Scientist: The target is an SDR family NAD(P)-dependent oxidoreductase from Streptomyces: MTGPNGRVVLITGASSGIGAATARVLAQRGMRVVVNYLTNTEAAQGVVADIEAAGGRAMAVQADVREVSAVEDMVGQVRAA

The starting minibinder is: MIELPEEFKKNVGVSKIPEVDEDIVIIFIDRKYGRVYLYKNKKVKLIAKYKNGKIDFDDLLKKLEN

Structure prediction before any mutation:
């Protein structure tokens, strides 16, 4: 157990590649992982599903992190969950 | 807004990051240049380069815990 709430880690571009690998590793280590993606919803949801099947906690959030308002929205969604 | 390194802004295309609470950490994956940036405690740091497609995750975890 990593503590009452665990650390929340948001990973940009986490639907594939090194971002998805990072998300899986961090969730395996007990972190609550936010899989950020821009366009490939199915791939991002796949990463979340894999993490959840392994007993981890994750959520997928669509956002263009180059926009500051999108990052604020994303943080707000994470807080609400 | 927080102060961002010039290389980060150029490479990632992010010019501003809003202040977020200390319990949230953001990892920016820059696929173009093979960089990993960590946003923690209102600071952005370059924490890894991965041209060979690998990141030292044990080191990454240690940086997240500090």
């Amino acid at each position: 157990m990593t503590g009452p709430n665990g650390r929340v880690v948001l990973i940009t571009g986490a639907s594939s590649g090194i971002g998805a690998a990072t998300a899986r590793v961090l969730a395996q280590r007990g972190m609550r992982v936010v899989v950020n993606y821009l366009t490939n919803t199915e791939a991002a949801q796949g990463v979340v599903a894999d993490i959840e099947a392994a007993g981890g906690r994750a959520m997928a959030v669509q956002a263009d992190v180059r926009e500051v308002s999108a990052v604020e929205d994303m943080v707000g969604q994470v807080r609400a969950a | 807004m927080i102060e961002l390194p010039e290389e980060f802004k150029k490479n990632v295309g992010v010019s501003k990051i809003p202040e977020v609470d200390e319990d949230i950490v953001i990892i920016f994956i820059d696929r173009k240049y093979g960089r990993v940036y960590l946003y923690k405690n209102k600071k952005v740091k370059l924490i890894a380069k991965y041209k060979n497609g690998k990141i030292d995750f044990d080191d990454l975890l240690k940086k997240l815990e500090n």

Colleague: All structures and binding effects here are computed, so they are plausible estimates rather than measurements.

Scientist: What does G13S+D21W+F57L do to the binder?

Colleague: It is expected to reduce affinity. The binder's loop residue 21 trades its salt bridge with target R79 for packing against target L10, V71, M74 and V75, and S13 settles against target R66. In the second helix, L57 loses phenylalanine's hold on target A21, T22 and V25. The losses may outweigh the new packing.

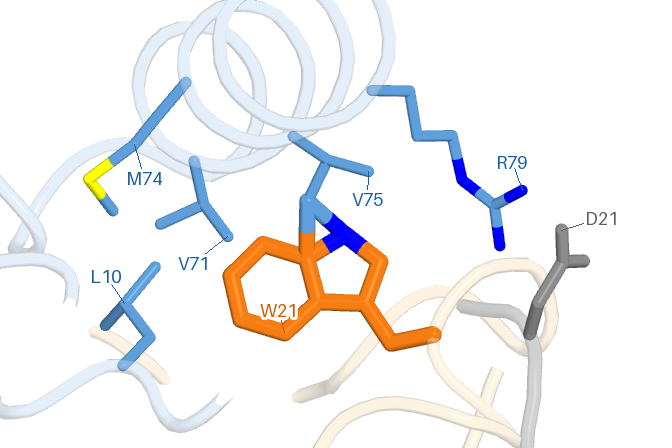
D21W with target L10, V71, M74, V75 and R79, showing the old side chain in gray, the new in orange and target residues in blue. Only one of the repeated predictions is pictured each time, with dashes for its possible hydrogen bonds; the text follows the consensus of the predictions, so the two can differ.

Scientist: And F57Y+L64Q, both in the binder's second helix?

Colleague: Predicted affinity stays about level. Y57 adds hydrogen bonding to target T22 and still lies against T22 and V25, though not A21. Q64 gives up target L26 but hydrogen-bonds to target R7. Polar gains may offset lost packing, and the starting sequence remains the working design.

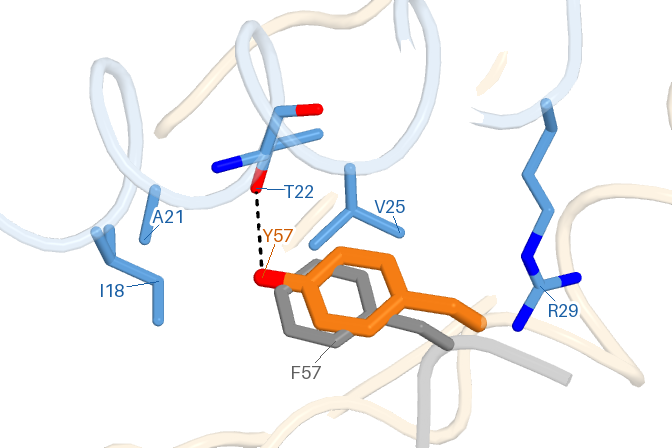
F57Y beside target A21, T22 and V25.

Scientist: How about M1R+I29S+F57W?

Colleague: This mutant is expected to reduce affinity. The binder's R1 forms a salt bridge with target E72, but its D21 loses the one with target R79. S29 keeps the backbone hydrogen bond to target T12, while W57 touches target T22 and V25 without reaching A21. No single swap can be blamed.

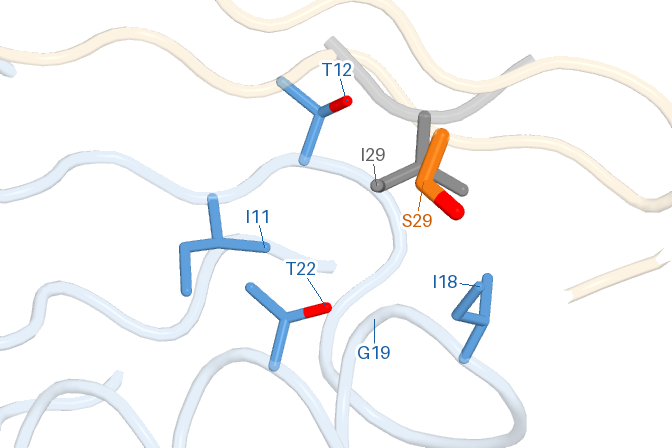
I29S near target I11, T12, I18, G19 and T22.

Scientist: What about I24M alone, in the binder's first strand?

Colleague: Little change in affinity is expected. Isoleucine leans on target R79, whereas the longer, flexible methionine reaches target V8, V75 and V78. That is a reasonable hydrophobic match, but binder F28 loses touch with target V65, and the swap is not adopted here.

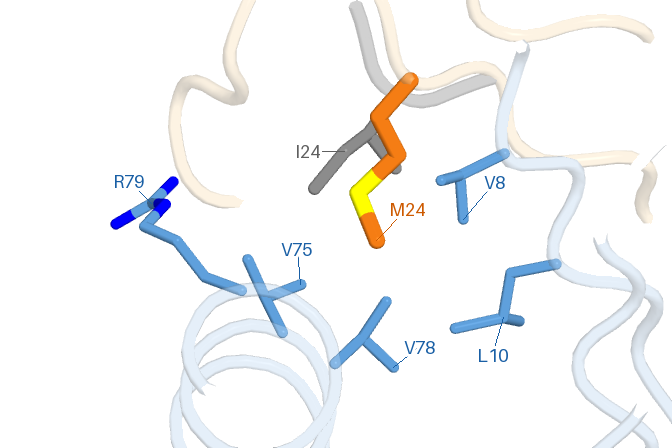
I24M among target V8, V75, V78 and R79.

Scientist: Farther along that strand, what does I29H do?

Colleague: A reduction in affinity is predicted. Histidine keeps the backbone bond to target T12 and adds contact with target G19. Elsewhere, the binder's loop contacts shift: V14 loses target V65, K16 loses target V68, and target V71 passes from P18 to V14. The polar ring may alter how the binder sits.

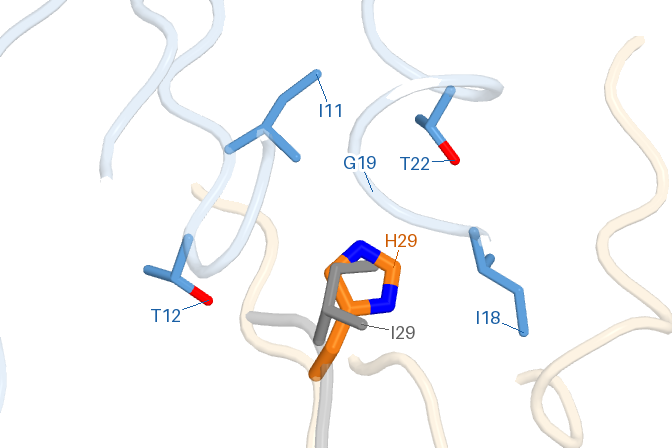
I29H with target T12, I18 and G19.

Scientist: And F28N, next door?

Colleague: It should leave predicted affinity much the same. The ring's packing against target T12 and V65 gives way to a hydrogen bond with T12. Some loop contacts also go, so it appears this position can tolerate a polar residue even with losses elsewhere.

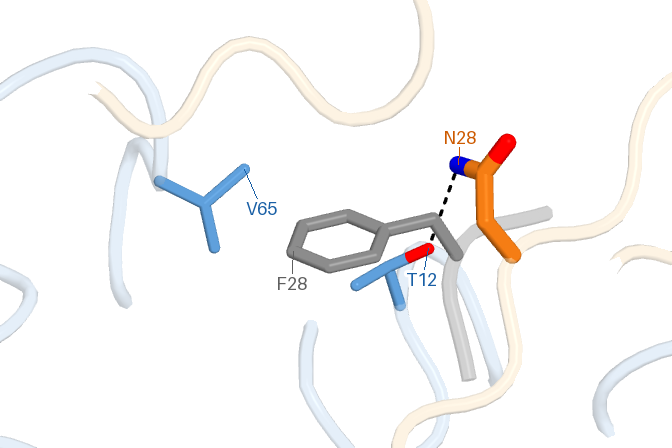
F28N beside target T12 and V65.

Scientist: What happens with P18I+L64E?

Colleague: The pair is expected to reduce affinity sharply, and the binder cannot be placed reliably. Its loop residue P18 normally rests on target V68, V71 and E72, and L64 on target L26 and M31. Losing proline's rigidity or putting a charge against a hydrophobic patch could each be responsible.

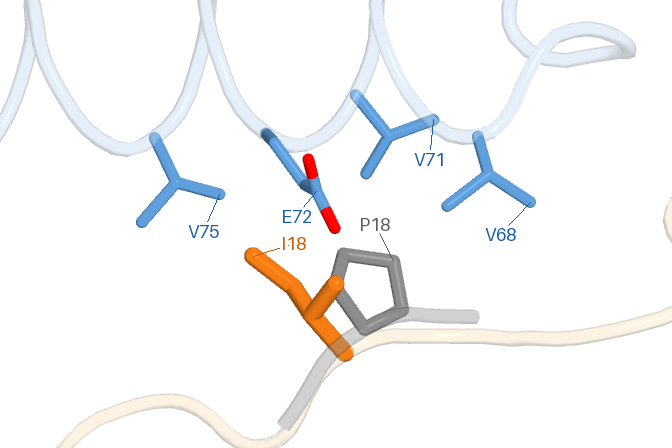
P18I with target V68, V71, E72 and V75.

Scientist: How does D23A+I27Y+L64P fare?

Colleague: Predicted affinity falls steeply, again with no trustworthy bound arrangement. Binder D23 only grazes the target, but I27 nestles against target V9 and I11 while its backbone pairs with target L10 and T12. Tyrosine may be too bulky there, and proline at 64 may disrupt the binder's helix.

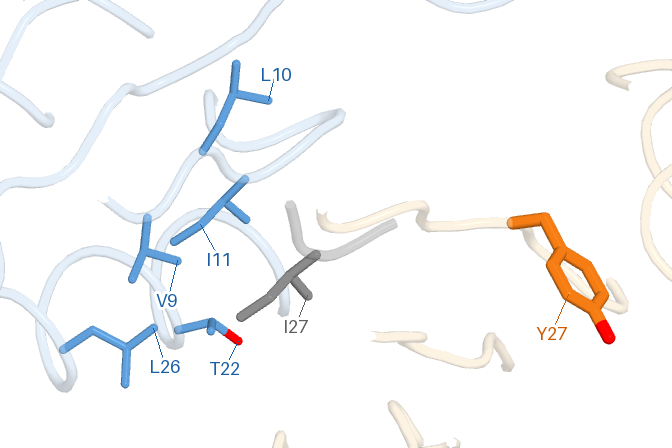
I27Y laid onto the working design's pose, with target V9, L10, I11, T22 and L26.

Scientist: What about the charge reversals K16D+K40E?

Colleague: They are expected to have little effect on affinity. In the binder's second strand, E40 replaces a like-charge encounter with target R7 by a salt bridge. However, D16 mostly lets go of target V68, and binder I55 loses target I18. These changes may cancel.

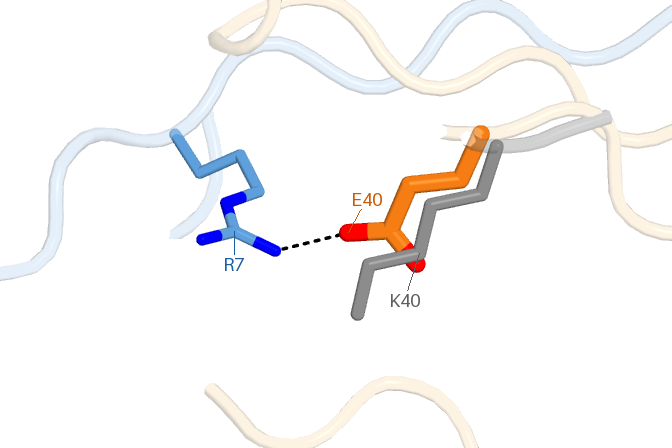
K40E beside target R7.

Scientist: And D21P+I24M+L64I?

Colleague: This combination is expected to enhance affinity, and it becomes the working design. P21 gives up the salt bridge but packs against target V75 and R79. M24 moves from target R79 to V8, V75 and V78, while I64 retains target L26 and M31. Since I24M alone is neutral, the gain seems to need at least one companion swap. Perhaps proline steadies the loop leading into methionine.

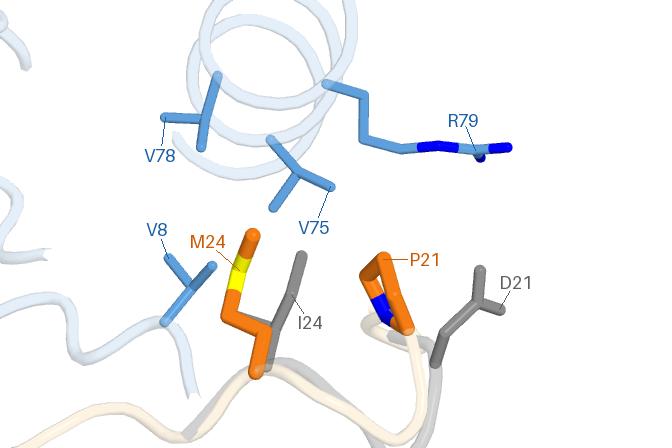
I24M and D21P with target V8, V75, V78 and R79.

Scientist: From there, what does V12I+I29F+E65D do?

Colleague: No clear shift in affinity is predicted. F29 extends its packing from target I11 and G19 to I18 and T22, but loses the backbone bond to target T12. The shorter D65 loses contact with target P4 and the salt bridge to target R7. Binder position 12 remains peripheral.

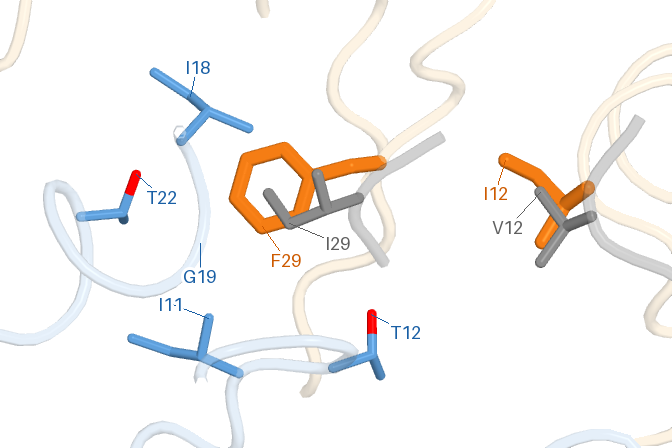
I29F and V12I, with target I11, T12, I18, G19 and T22.

Scientist: How about I26W+I27N, in the first strand?

Colleague: It is expected to reduce affinity greatly, and no dependable bound arrangement emerges. The original I26 touches target L10, and I27 touches target V9 and I11. A bulky ring beside a small polar side chain plausibly spoils the fit along the paired strands.

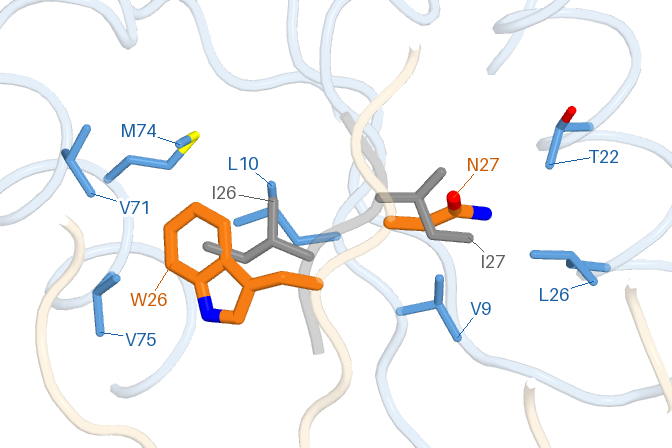
I27N and I26W near target V9, L10, T22, L26 and V71.

Scientist: What comes of I55L+L61I+E65L?

Colleague: Affinity is expected to hold roughly steady. In a binder loop, L55 meets target I18 just as isoleucine does. In the second helix, I61 keeps target L26 and R29 and exchanges M31 for V25. L65 gives up target P4 and the salt bridge to target R7, but bonds to R7 through its backbone and lies against target R29 and M31. Binder D58 also loses its salt bridge to target R29, so added packing may merely compensate for lost charge pairs.

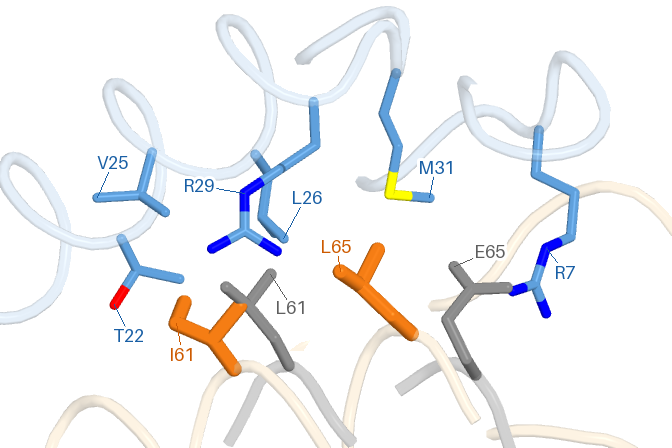
L61I and E65L, with the old binder laid onto the new pose, near target R7, V25, L26, R29 and M31.

Scientist: And I17V+I27Q?

Colleague: A large reduction in affinity is expected. Binder position 17 has no lasting target contact either way. Q27 keeps its backbone bonds to target L10 and T12 but loses the packing against target V9 and I11. This suggests that backbone pairing needs the support of a well-fitting hydrophobic side chain, although an indirect effect of I17V cannot be excluded.

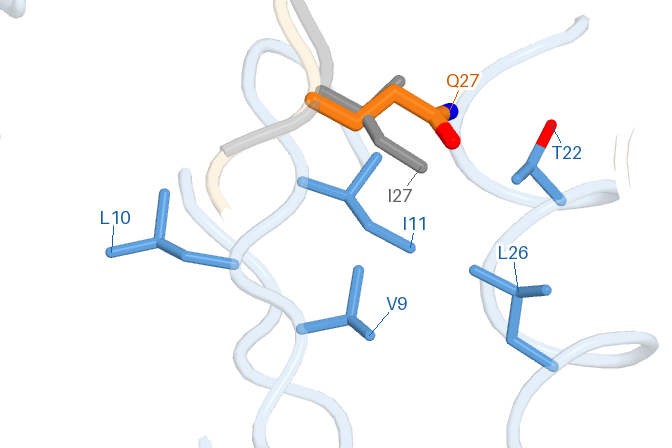
I27Q with target V9, L10, I11, T22 and L26.

Scientist: What does F57Y do by itself?

Colleague: It leaves predicted affinity essentially unchanged. Either ring rests on target T22 and V25, and tyrosine's hydroxyl adds a hydrogen bond to T22. That bond may be worth little more than the bonds to water it replaces, and the working design keeps phenylalanine.

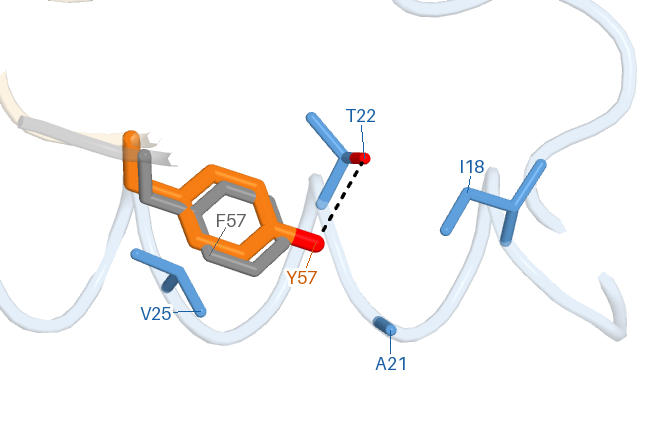
F57Y near target I18, A21, T22 and V25.

Scientist: How does V25Y+I26D+Y50L turn out?

Colleague: Together these swaps are expected to reduce affinity. Binder Y25 preserves the backbone pairing with target V8 and L10 and adds a hydrogen bond to target R7. But D26 scarcely reaches target L10, and L50, in the third strand, loses tyrosine's contact with target I18. Aspartate is a poor partner for leucine, so lost hydrophobic packing is a plausible cause, though the swaps cannot be separated.

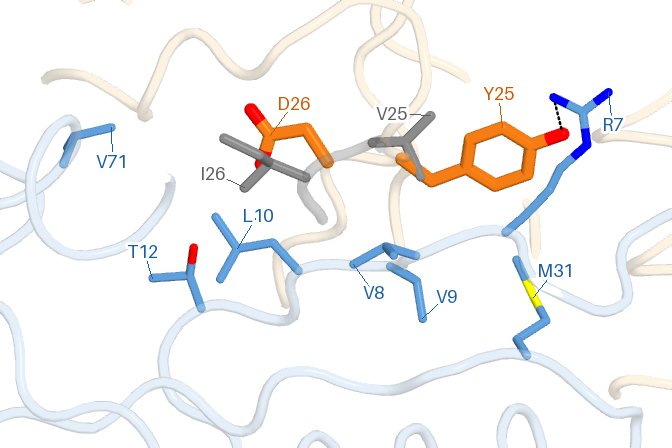
V25Y and I26D with target R7, V8, V9, L10 and T12.

Scientist: What about G53N+L61I?

Colleague: This mutant is expected to enhance affinity and takes over as the working design. Binder loop position 53 only brushes target I18, before and after. I61 keeps target L26 and R29 but releases M31, while binder F57 regains target A21 and binder I27 loses target V9. The helix may sit a little differently, but the contacts offer no clear explanation.

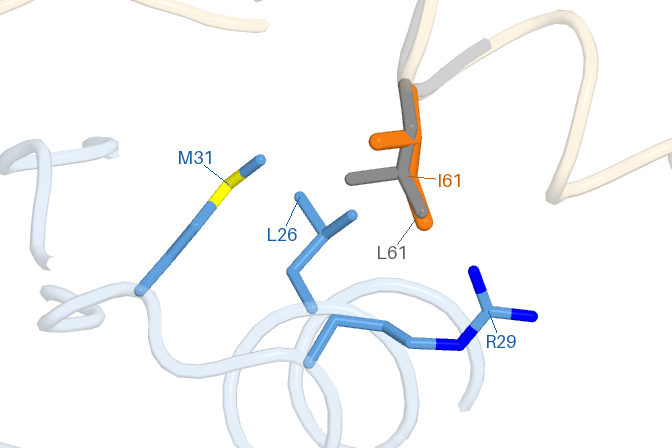
L61I beside target L26, R29 and M31.

Scientist: And Y37W, in the binder's second strand?

Colleague: Enhanced affinity is predicted, so the swap joins the working design. Neither ring makes a lasting contact with the target, which leaves the gain unexplained at the interface. The larger tryptophan might help support the binder's own fold.

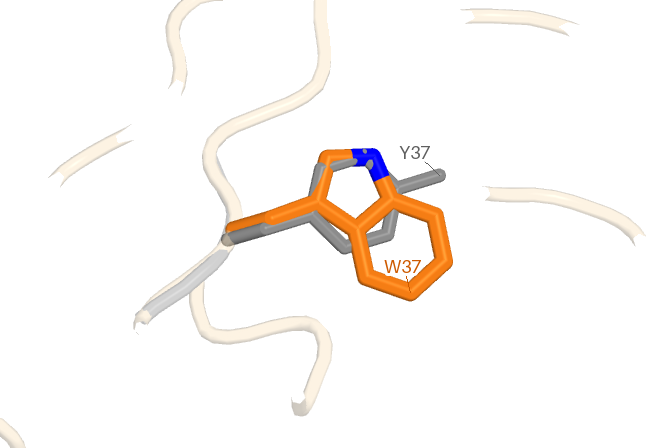
Y37W, with no target residue close enough to be drawn.

Scientist: What does E65L do alone?

Colleague: It is expected to reduce affinity. At this end of the binder's second helix, both glutamate and leucine touch target M31, so the contacts do not account for the drop. Glutamate may better suit a site near the target's positively charged R7, and it stays.

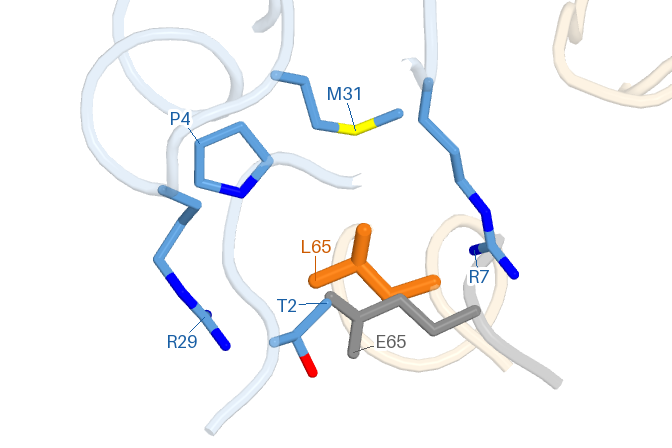
E65L near target T2, P4, R7, R29 and M31.

Scientist: Which design comes out best overall?

Colleague: The one carrying D21P+I24M+Y37W+G53N+L61I+L64I. Its predicted affinity is far above that of the starting binder, and its interface is modelled with confidence. Its sequence is: MIELPEEFKKNVGVSKIPEVPEDMVIIFIDRKYGRVWLYKNKKVKLIAKYKNNKIDFDDLIKKIEN

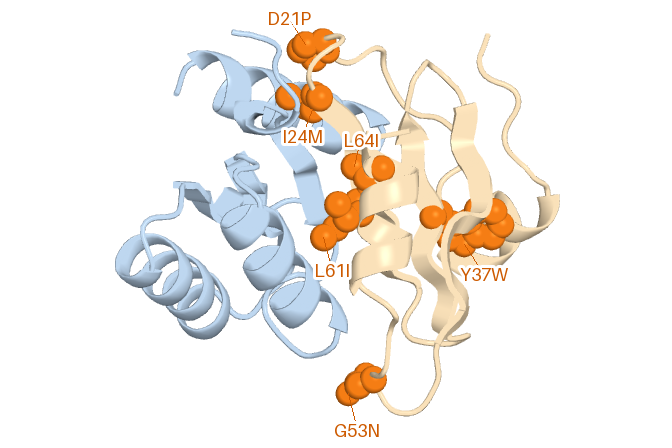
The whole final complex, with the target in pale blue, the binder in pale orange and the side chains that differ from the start as orange spheres.

Scientist: So what does this target want from a binder?

Colleague: The predictions favor a strand that pairs with the target's own, with the backbones of binder D23, V25 and I27 bonding to target V8, L10 and T12. Compact hydrophobic side chains suit binder positions 26 and 27, and every mutant replacing I27 loses much of its predicted affinity, though always alongside other swaps. Position 29 seems to prefer a hydrophobic residue, whereas 28 tolerates asparagine.

On one side of that strand, binder P18, P21 and M24 cover the target helix running through V68, V71, V75 and V78. On the other, the predictions favor Y50 and an aliphatic residue at 55 against target I18, phenylalanine or tyrosine at 57 against target T22 and V25, and isoleucines at 61 and 64 around target L26. They also favor tryptophan at 37, away from the interface, and glutamate over leucine at 65.

They argue against polar or bulky residues at binder positions 26 and 27 and, more tentatively, against replacing P18 or putting glutamate or proline at 64. Mutants that add salt bridges or side-chain hydrogen bonds show no predicted gain, so preserving the hydrophobic fit around the paired strands appears to matter more.